User: The target is an HMA domain-containing protein from Bacteroidota: MIEVFKTNVQEAAHSEMIVGRLLEHFPNSVISFDLEDCDKILRIHAAVISNHKIIEVLNSHGFHCEVLP

The starting antibody Fv, numbered sequentially along each chain, is: VH: QVQLQQSGPRLVRPSQTLSLTCAISGDSVSSSKSIWSWIRQSPSRGLEWLGRTYYSSRLTNDYAVSVKSRITVNPDTSRNQFTLQLNSVTPEDTALYYCARNGKSDPPKGLRYWGQGTLVTVSS VL: QSALTQPASVSGSPGQSITISCTGTSSDIRRRGIVTWYQQHPDKAPKVLLYYNSKRPSGVSSRFSGSKSGNTASLTISGLQAEDQADYHCSSFSDEEPLVFGGGTKLTVL

This is the structural model for those sequences.
């Protein structure tokens, strides 16, 4: 499965920190940011994905996160 | 530029603990951008990922299901290295052991830095 | 667990194209979708050849290409050369582990 999110993560260091935190919750996944995209896209590949948990993780670190259809 | 240098014994007796060390240059074992892994290779099983360690909100470890009850991977920031301990070894643990590094950056580009390998024989 | 299945060996002549397959169970590759390929010469550590199914790291020849269709990933080597003789491994993640490898394929250049 792939889930795609719009975020406001701007800097590479923040994206690396968020990837680390998401790996703690979803260790069996491939997680990436596209910071060149105007939407600062977060992509997650995993067998099972909880969108609520992903949004919660970003929000708890002060970042906006919303599902893109 | 990242280099990984392995050390440890090449012969271990059954029921003992296998201990290997991977020394790091060109990066820090505590780097927030890096993930440190142990992999082994044998003719019968091919390549097997064993486990990893990395820093995020806390020191985090993930272990392969097949060895989860016997494995520990520990970073050592003072020596800039990380270790593998595999308890209660049997001859089936005979393999070529590698340490490796990948980054958390986008997208994950696989295991790009590997140690030189250490052939460990488990035999009485 | 679910293994990634590769042919044990393939062979080809210089100048030919060959394809190495990597097949998971219907739940592995199809749902997860991300395959990394490694090349391993004798007595050397594996080297990333392709990642994210088909992307080449800097320094990897465009003769190496990757694709995925359904539950099978494929590595294609065009213009086969003697130095391509090596072992080739695919990898992905599983439900239980962040990294699993296929059994490996020995490529012989005749």
């Amino acid at each position: 499965m792939i889930e795609v999110f719009k975020t406001n993560v701007q800097e590479a260091a923040h994206s690396e920190m968020i990837v680390g935190r998401l790996l703690e919750h979803f260790p069996n996944s491939v997680i990436s940011f596209d910071l060149e995209d105007c939407d600062k896209i977060l992509r997650i590949h995993a067998a099972v994905i909880s969108n609520h948990k992903i949004i919660e993780v970003l929000n708890s670190h002060g970042f906006h996160c919303e599902v893109l259809p | 530029q990242v280099q990984l240098q392995q050390s440890g014994p090449r012969l271990v007796r059954p029921s003992q603990t296998l201990s290997l060390t991977c020394a790091i240059s060109g990066d820090s074992v505590s780097s927030s951008k890096s993930i440190w892994s142990w992999i082994r290779q044998s003719p019968s099983r091919g390549l097997e990922w064993l486990g990893r360690t990395y820093y995020s909100s806390r020191l985090t470890n993930d272990y392969a299901v097949s060895v989860k009850s016997r494995i520990t991977v520990n970073p050592d920031t003072s020596r800039n290295q990380f270790t593998l301990q595999l308890n209660s070894v049997t001859p089936e643990d005979t393999a070529l052991y590698y340490c490796a590094r990948n980054g958390k950056s986008d997208p994950p580009k696989g295991l790009r830095y590997w140690g030189q390998g250490t052939l460990v024989t488990v035999s009485s | 667990q679910s293994a990634l299945t590769q042919p044990a060996s393939v062979s080809g002549s210089p100048g030919q194209s060959i394809t190495i397959s990597c097949t998971g169970t219907s739940s592995d590759i199809r749902r997860r979708g991300i395959v990394t390929w490694y090349q391993q010469h004798p007595d050397k550590a594996p080297k990333v050849l392709l990642y994210y199914n088909s992307k080449r790291p800097s320094g990897v020849s465009s003769r190496f290409s990757g694709s995925k269709s359904g539950n099978t990933a494929s590595l294609t080597i065009s213009g086969l050369q003697a130095e391509d003789q090596a072992d080739y491994h695919c990898s992905s993640f599983s439900d239980e582990e962040p990294l699993v490898f296929g059994g490996g394929t020995k490529l012989t250049v005749l």

Advisor: All structures and shifts in binding here are computed predictions, unconfirmed by measurement.

User: Heavy-chain Pro108 in CDR-H3 grazes target Val30 and Ile31. Tell me whether Pro108Gly affects binding.

Advisor: It seems to: predicted binding weakens sharply. The variant has no reliable pose, so its contacts are unknown. Proline restricts the backbone while glycine frees it, so the ring may help hold this loop in shape.

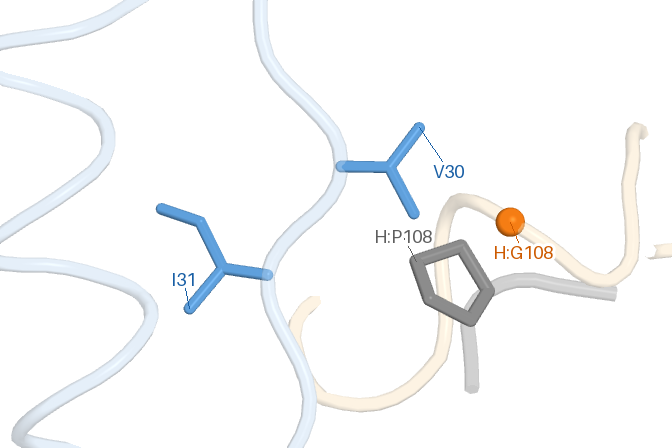
Heavy-chain Pro108Gly is laid onto the parent's pose near target Val30 and Ile31, with the old side chain gray, the new residue orange and target residues blue. Each close-up shows one of several predicted models, with close polar atoms joined by dashes; the discussion ignores those that don't recur across predictions.

User: Light-chain Glu97 in CDR-L3 just reaches target Asn28. Weaker or stronger with Glu97Asn?

Advisor: Weaker than the parent, by prediction, and the pose is uncertain. Asparagine is shorter and uncharged, but such a faint original contact doesn't explain the loss.

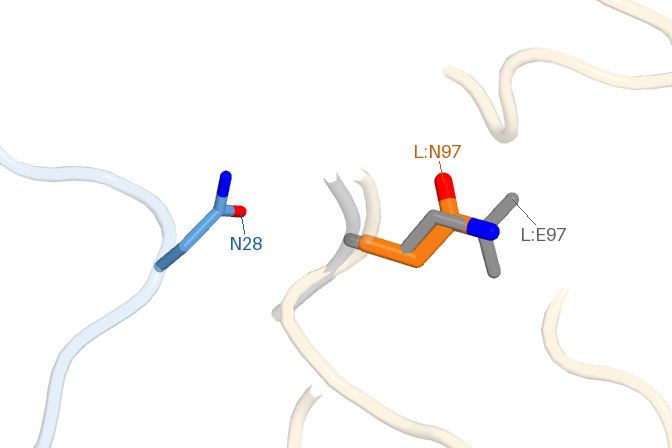
Light-chain Glu97Asn is overlaid on the parent's pose beside target Asn28.

User: Heavy-chain Ser57 in CDR-H2 rests against target Arg21 and hydrogen-bonds to target Glu24 through both backbone and side chain. Which direction does binding move with Ser57Gln?

Advisor: Steeply downward in the predictions. No dependable pose emerges. Glutamine can form hydrogen bonds too, but it is probably too long to do so where serine's hydroxyl sits.

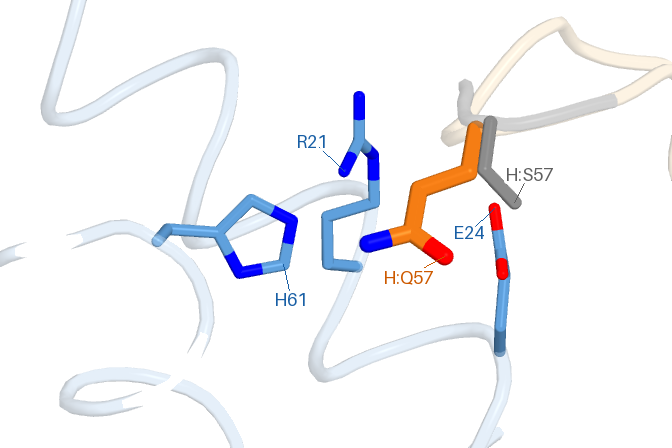
Heavy-chain Ser57Gln is set on the parent's pose near target Arg21, Glu24 and His61.

User: Light-chain Arg32 in CDR-L1 brushes target Met1 and His45. Does Arg32His affect binding?

Advisor: It appears to: computed binding is much weaker. The binder's placement becomes uncertain. Arginine's reach or positive charge may matter, though its slight contacts leave the cause open.

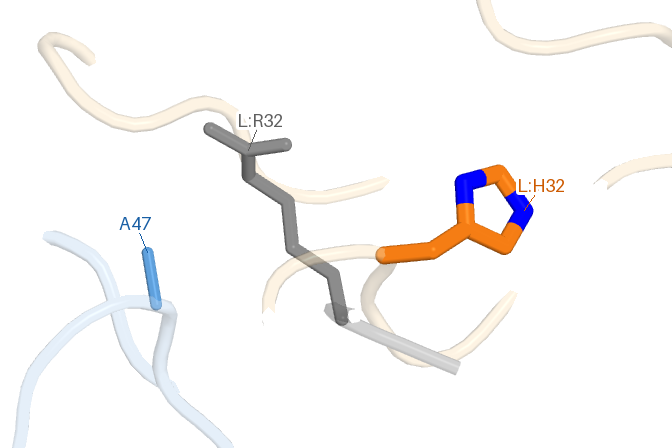
Light-chain Arg32His is laid onto the parent's pose beside target Ala47.

User: Heavy-chain Lys104 in CDR-H3 lies against target Gly20, and light-chain Phe93 in CDR-L3 covers target Asn28, Val30, His45 and Ala46. Weaker or stronger with heavy-chain Lys104Ile/light-chain Phe93Glu?

Advisor: Far weaker, the predictions say, with no trustworthy pose. Replacing an aromatic ring with a carboxylate on a partly nonpolar patch is plausibly costly, but this variant cannot separate the two changes.

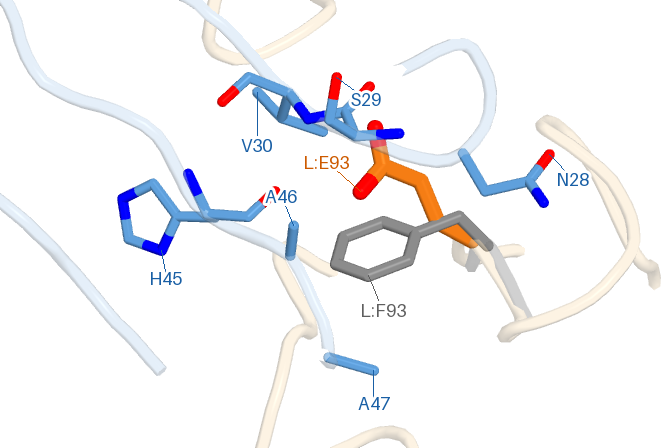
Light-chain Phe93Glu is overlaid on the parent's pose by target Asn28, Val30, His45 and Ala46.

User: Light-chain Asp95 in CDR-L3 hydrogen-bonds through its backbone to target Asn28. Which way does binding move with Asp95His?

Advisor: Downward, by a large predicted margin. The pose is unresolved. A backbone bond needs no particular side chain, so aspartate may contribute indirectly, through loop shape or charge.

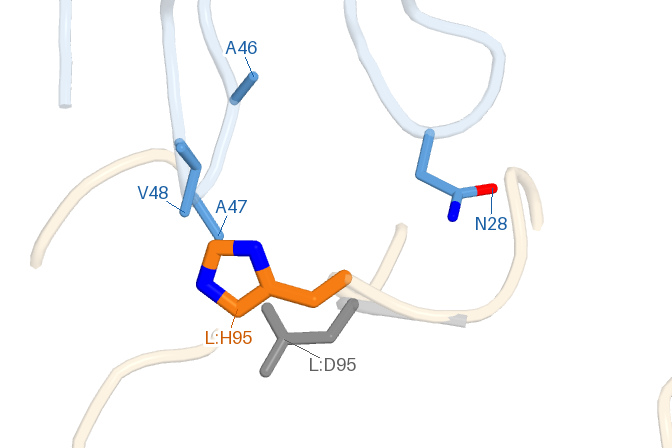
Light-chain Asp95His is set on the parent's pose near target Asn28, Ala46, Ala47 and Val48.

User: The parent is still the starting design, where heavy-chain Lys104 meets target Gly20 and light-chain Ile29 in CDR-L1 has no consistent target contact. Tell me whether heavy-chain Lys104Ile/light-chain Ile29Val affects binding.

Advisor: It seems to: predicted binding improves greatly, and this variant becomes the parent. Heavy-chain Ile104 touches both Gly20 and Leu23 on the target helix, while light-chain Val29 still makes no lasting contact. Glycine leaves room on a helix surface, and a branched hydrocarbon can nestle there beside leucine without burying a charge.

That makes Lys104Ile the likelier contributor, although neither change is tested alone. It also points to light-chain Phe93Glu as the probable cause of the earlier pair's loss.

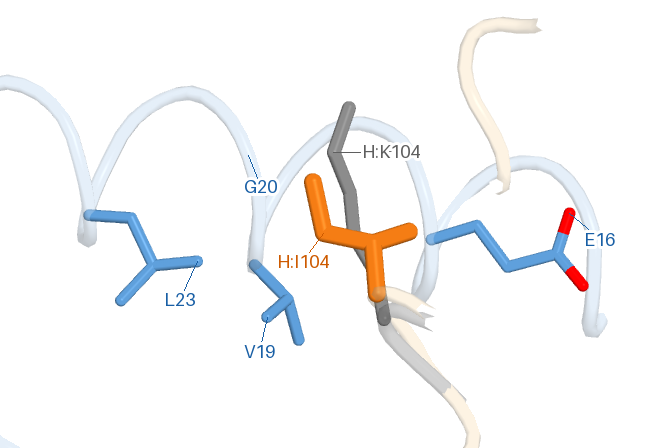
Heavy-chain Lys104Ile is shown with target Glu16, Val19, Gly20 and Leu23.

User: In this new parent, heavy-chain Ser57 still engages target Arg21 and Glu24, and light-chain Pro98 in CDR-L3 leans on target Asn28. Weaker or stronger with heavy-chain Ser57Trp/light-chain Pro98Phe?

Advisor: Much weaker, as modelled, and without a reliable pose. Tryptophan may crowd the target helix, and losing proline may loosen CDR-L3. Either or both could be responsible.

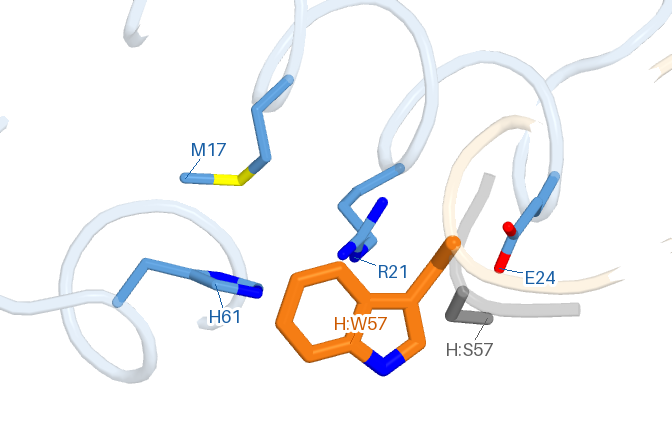
Heavy-chain Ser57Trp is laid onto the parent's pose near target Met17, Arg21, Glu24 and His61.

User: Heavy-chain Ser57Ala removes only the hydroxyl that bonds to target Glu24. Which direction does binding move?

Advisor: Sharply downward, by prediction. Alanine keeps the backbone hydrogen bond and rests against Glu24, but the side-chain bond is gone. Neighbouring heavy-chain Ser56 also loses its bonds to the backbone of target Gly20 and Arg21 and to the Arg21 side chain. Since alanine adds no bulk, the hydroxyl itself seems important, probably positioning both serines against the helix.

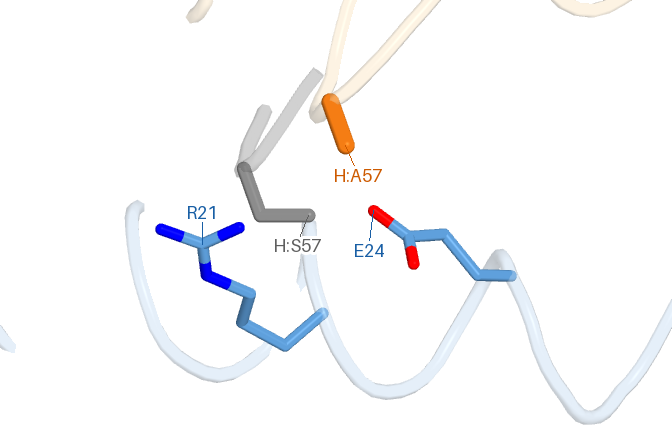
Heavy-chain Ser57Ala appears beside target Arg21 and Glu24.

User: Light-chain Ile34 in CDR-L1 sits against target Val30 and His45, while light-chain Glu96 in CDR-L3 skims target Asn28. Does Ile34Val/Glu96Asp affect binding?

Advisor: It doesn't appear to: predicted binding is about the same, and the parent stays. The pose shifts, with light-chain Val34 meeting target Arg43 and light-chain Asp96 making no regular contact.

Heavy-chain Arg52 trades its bond to the backbone of target Pro27 for one to that of Ser29. Heavy-chain Ser56 loses its bonds to the helix backbone, but heavy-chain Ile104 reaches target Glu16 and heavy-chain Ser105 bonds to target Ser15. These gains and losses may roughly cancel.

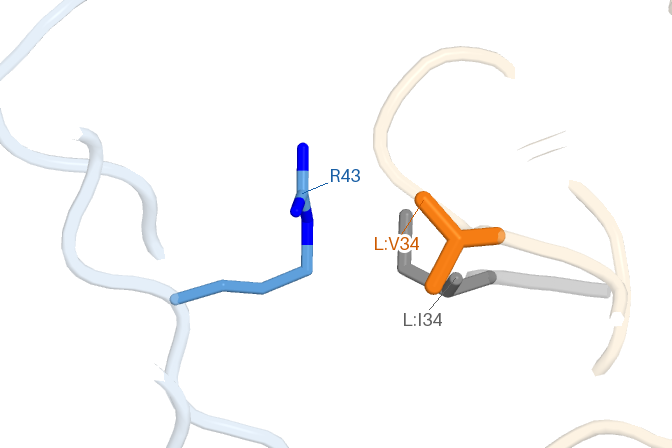
Light-chain Ile34Val is shown by target Arg43, with the parent laid onto the new pose.

User: Heavy-chain Thr60 in CDR-H2 has only a glancing contact with target Glu24. Weaker or stronger with Thr60Ile?

Advisor: Stronger, according to the predictions, so the change is carried into the parent. Isoleucine now presses against Glu24. Although glutamate ends in a charge, its stem is hydrocarbon, and a larger nonpolar side chain may cover that stem while leaving the carboxylate available to the serines.

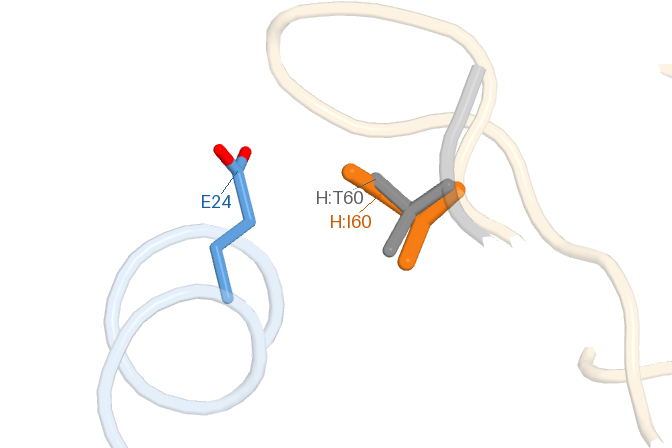
Heavy-chain Thr60Ile appears next to target Glu24.

User: Heavy-chain Ser57 keeps its contacts with target Arg21 and Glu24, and light-chain Pro98 now only brushes target Pro27 and Asn28. Which way does binding move with heavy-chain Ser57Glu/light-chain Pro98Thr?

Advisor: Downward, to far below the new parent in the predictions. No clear pose emerges. The added glutamate could repel target Glu24 despite the nearby Arg21, though the lost proline may share the blame.

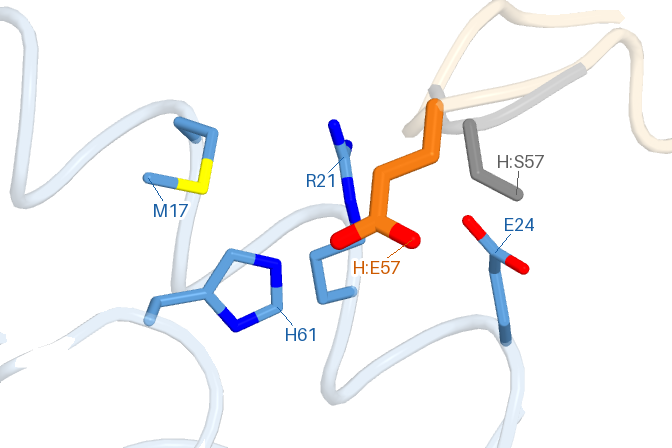
Heavy-chain Ser57Glu is overlaid on the parent's pose near target Met17, Arg21, Glu24 and His61.

User: Tell me whether heavy-chain Ser57Trp alone, replacing that same partner of target Arg21 and Glu24, affects binding.

Advisor: It seems to: modelled binding weakens greatly, and the pose is again uncertain. Tryptophan is thus enough for a large loss with light-chain Pro98 intact. Taken with the glutamine and alanine variants, this suggests the site needs both small size and a hydroxyl.

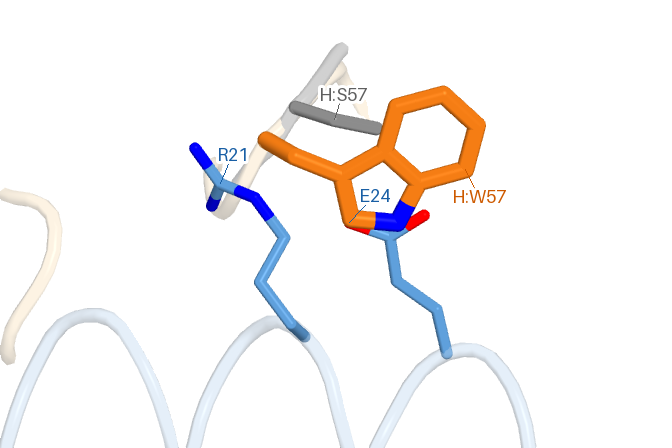
Heavy-chain Ser57Trp is set on the parent's pose beside target Arg21 and Glu24.

User: In the current parent, heavy-chain Pro108 rests on target Val30. Weaker or stronger with Pro108Leu?

Advisor: Far weaker, as computed. Leucine touches target Val30 and Ser32, but the binder shifts. Heavy-chain Tyr54 gains contact with target Leu23, heavy-chain Ser105 bonds to target Ser15, and heavy-chain Arg52 switches from the backbone of target Pro27 to that of Ser29. Heavy-chain Ser56 loses its bonds to the helix backbone.

A similar rearrangement is tolerated with light-chain Ile34Val/Glu96Asp, so contacts alone don't explain the drop. Since glycine also fares badly here, proline's hold on the loop is the likelier explanation.

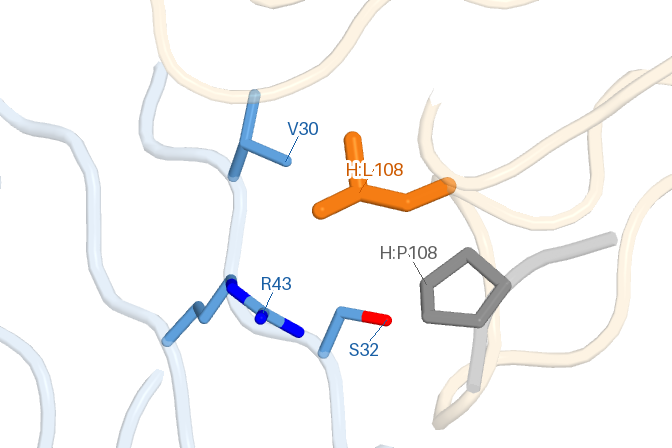
Heavy-chain Pro108Leu is shown near target Val30, Ser32 and Arg43, with the parent laid onto the new pose.

User: Heavy-chain Ser56 in CDR-H2 nestles against target Gly20 and Glu24, bonding to the backbone of Gly20 and Arg21 and the side chains of Arg21 and Glu24. Light-chain Ile34 contacts target Val30 and His45. Which direction does binding move with heavy-chain Ser56Tyr/light-chain Ile34Asn?

Advisor: A long way downward, by prediction, with no dependable placement. Tyrosine is probably too large to sit so near the helix, and asparagine puts a polar amide against the target's valine. Their effects can't be separated here.

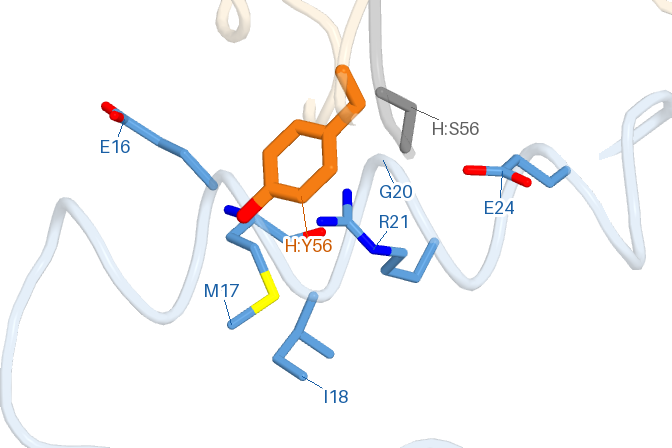
Heavy-chain Ser56Tyr is overlaid on the parent's pose by target Met17, Gly20, Arg21 and Glu24.

User: Light-chain Asp95 still bonds through its backbone to target Asn28. Does Asp95Phe affect binding?

Advisor: It appears to: expected binding is much weaker. Phenylalanine keeps that bond and adds contacts with target Ala47 and Val48, but the pose shifts and heavy-chain Ser56 loses its bond to the backbone of target Arg21. Both rings tried here fare poorly, suggesting that aspartate's size or charge matters more than extra packing.

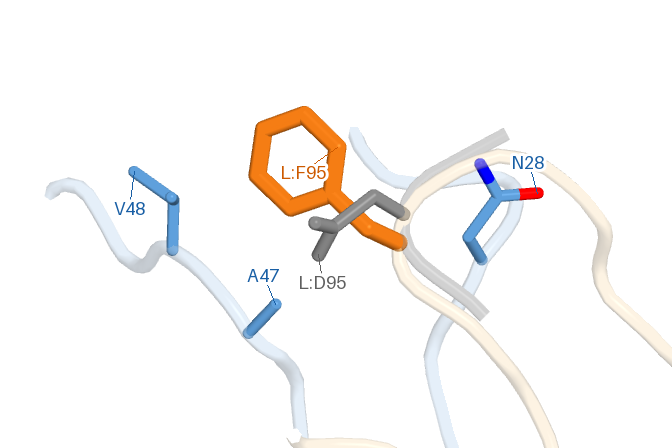
Light-chain Asp95Phe appears with target Asn28, Ala47 and Val48.

User: Heavy-chain Arg52 in CDR-H2 hydrogen-bonds to the backbone of target Pro27. Weaker or stronger with Arg52Asn?

Advisor: Much weaker in the predictions, and the pose is unresolved. Asparagine can donate a hydrogen bond, but probably lacks the length to reach this target loop.

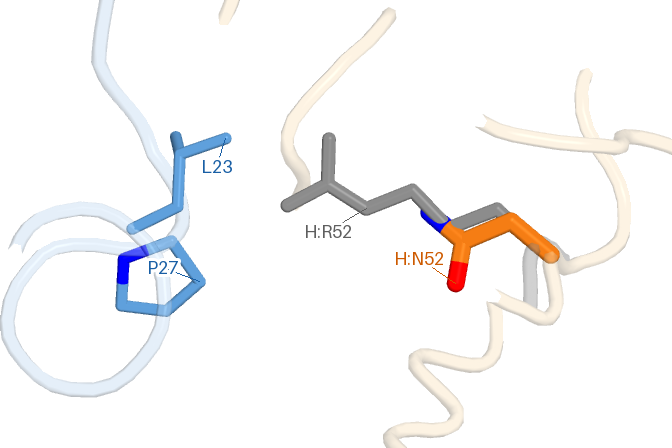
Heavy-chain Arg52Asn is laid onto the parent's pose near target Leu23 and Pro27.

User: Which design ranks best overall?

Advisor: The one carrying heavy-chain Thr60Ile/Lys104Ile and light-chain Ile29Val, which is predicted to bind far better than the start and has a confidently modelled interface: VH: QVQLQQSGPRLVRPSQTLSLTCAISGDSVSSSKSIWSWIRQSPSRGLEWLGRTYYSSRLINDYAVSVKSRITVNPDTSRNQFTLQLNSVTPEDTALYYCARNGISDPPKGLRYWGQGTLVTVSS VL: QSALTQPASVSGSPGQSITISCTGTSSDVRRRGIVTWYQQHPDKAPKVLLYYNSKRPSGVSSRFSGSKSGNTASLTISGLQAEDQADYHCSSFSDEEPLVFGGGTKLTVL

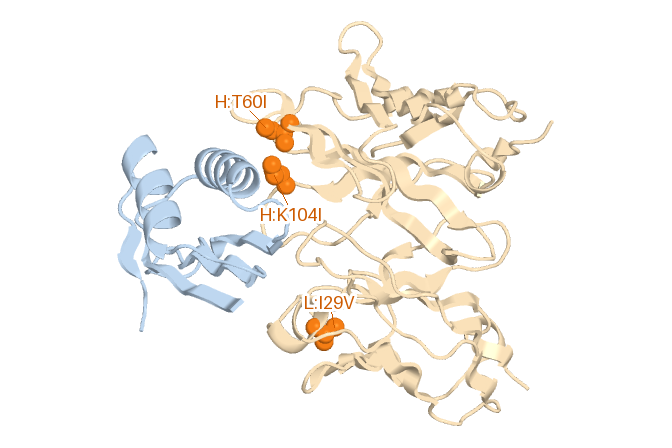
The whole final complex shows the target in pale blue and the binder in pale orange, with side chains that differ from the start as orange spheres.

User: What does this target want from a binder?

Advisor: Along the target helix, the predictions favor small hydrogen-bonding residues flanked by nonpolar ones. Heavy-chain Ser56 and Ser57 supply the bonds around target Gly20, Arg21 and Glu24. Heavy-chain Ile60 adds packing against target Glu24, as heavy-chain Ile104 does against target Gly20 and Leu23, though the latter's benefit is inferred from a paired change.

On the target's strands, they favor aromatic or aliphatic cover for Val30 and His45, supplied by light-chain Phe93 and Ile34, with light-chain Tyr52 bonding to the histidine. At the target loop, they favor the long reach of heavy-chain Arg52 to Pro27 and the compact light-chain Asp95 beside Asn28. They also favor keeping heavy-chain Pro108 and light-chain Arg32 and Glu97, despite their modest contacts.

They argue against adding bulk at the serine pair, removing the heavy-chain Ser57 hydroxyl or placing a ring at light-chain position 95. Less certainly, because those changes come in pairs, they disfavor polar replacements for light-chain Phe93 and Ile34.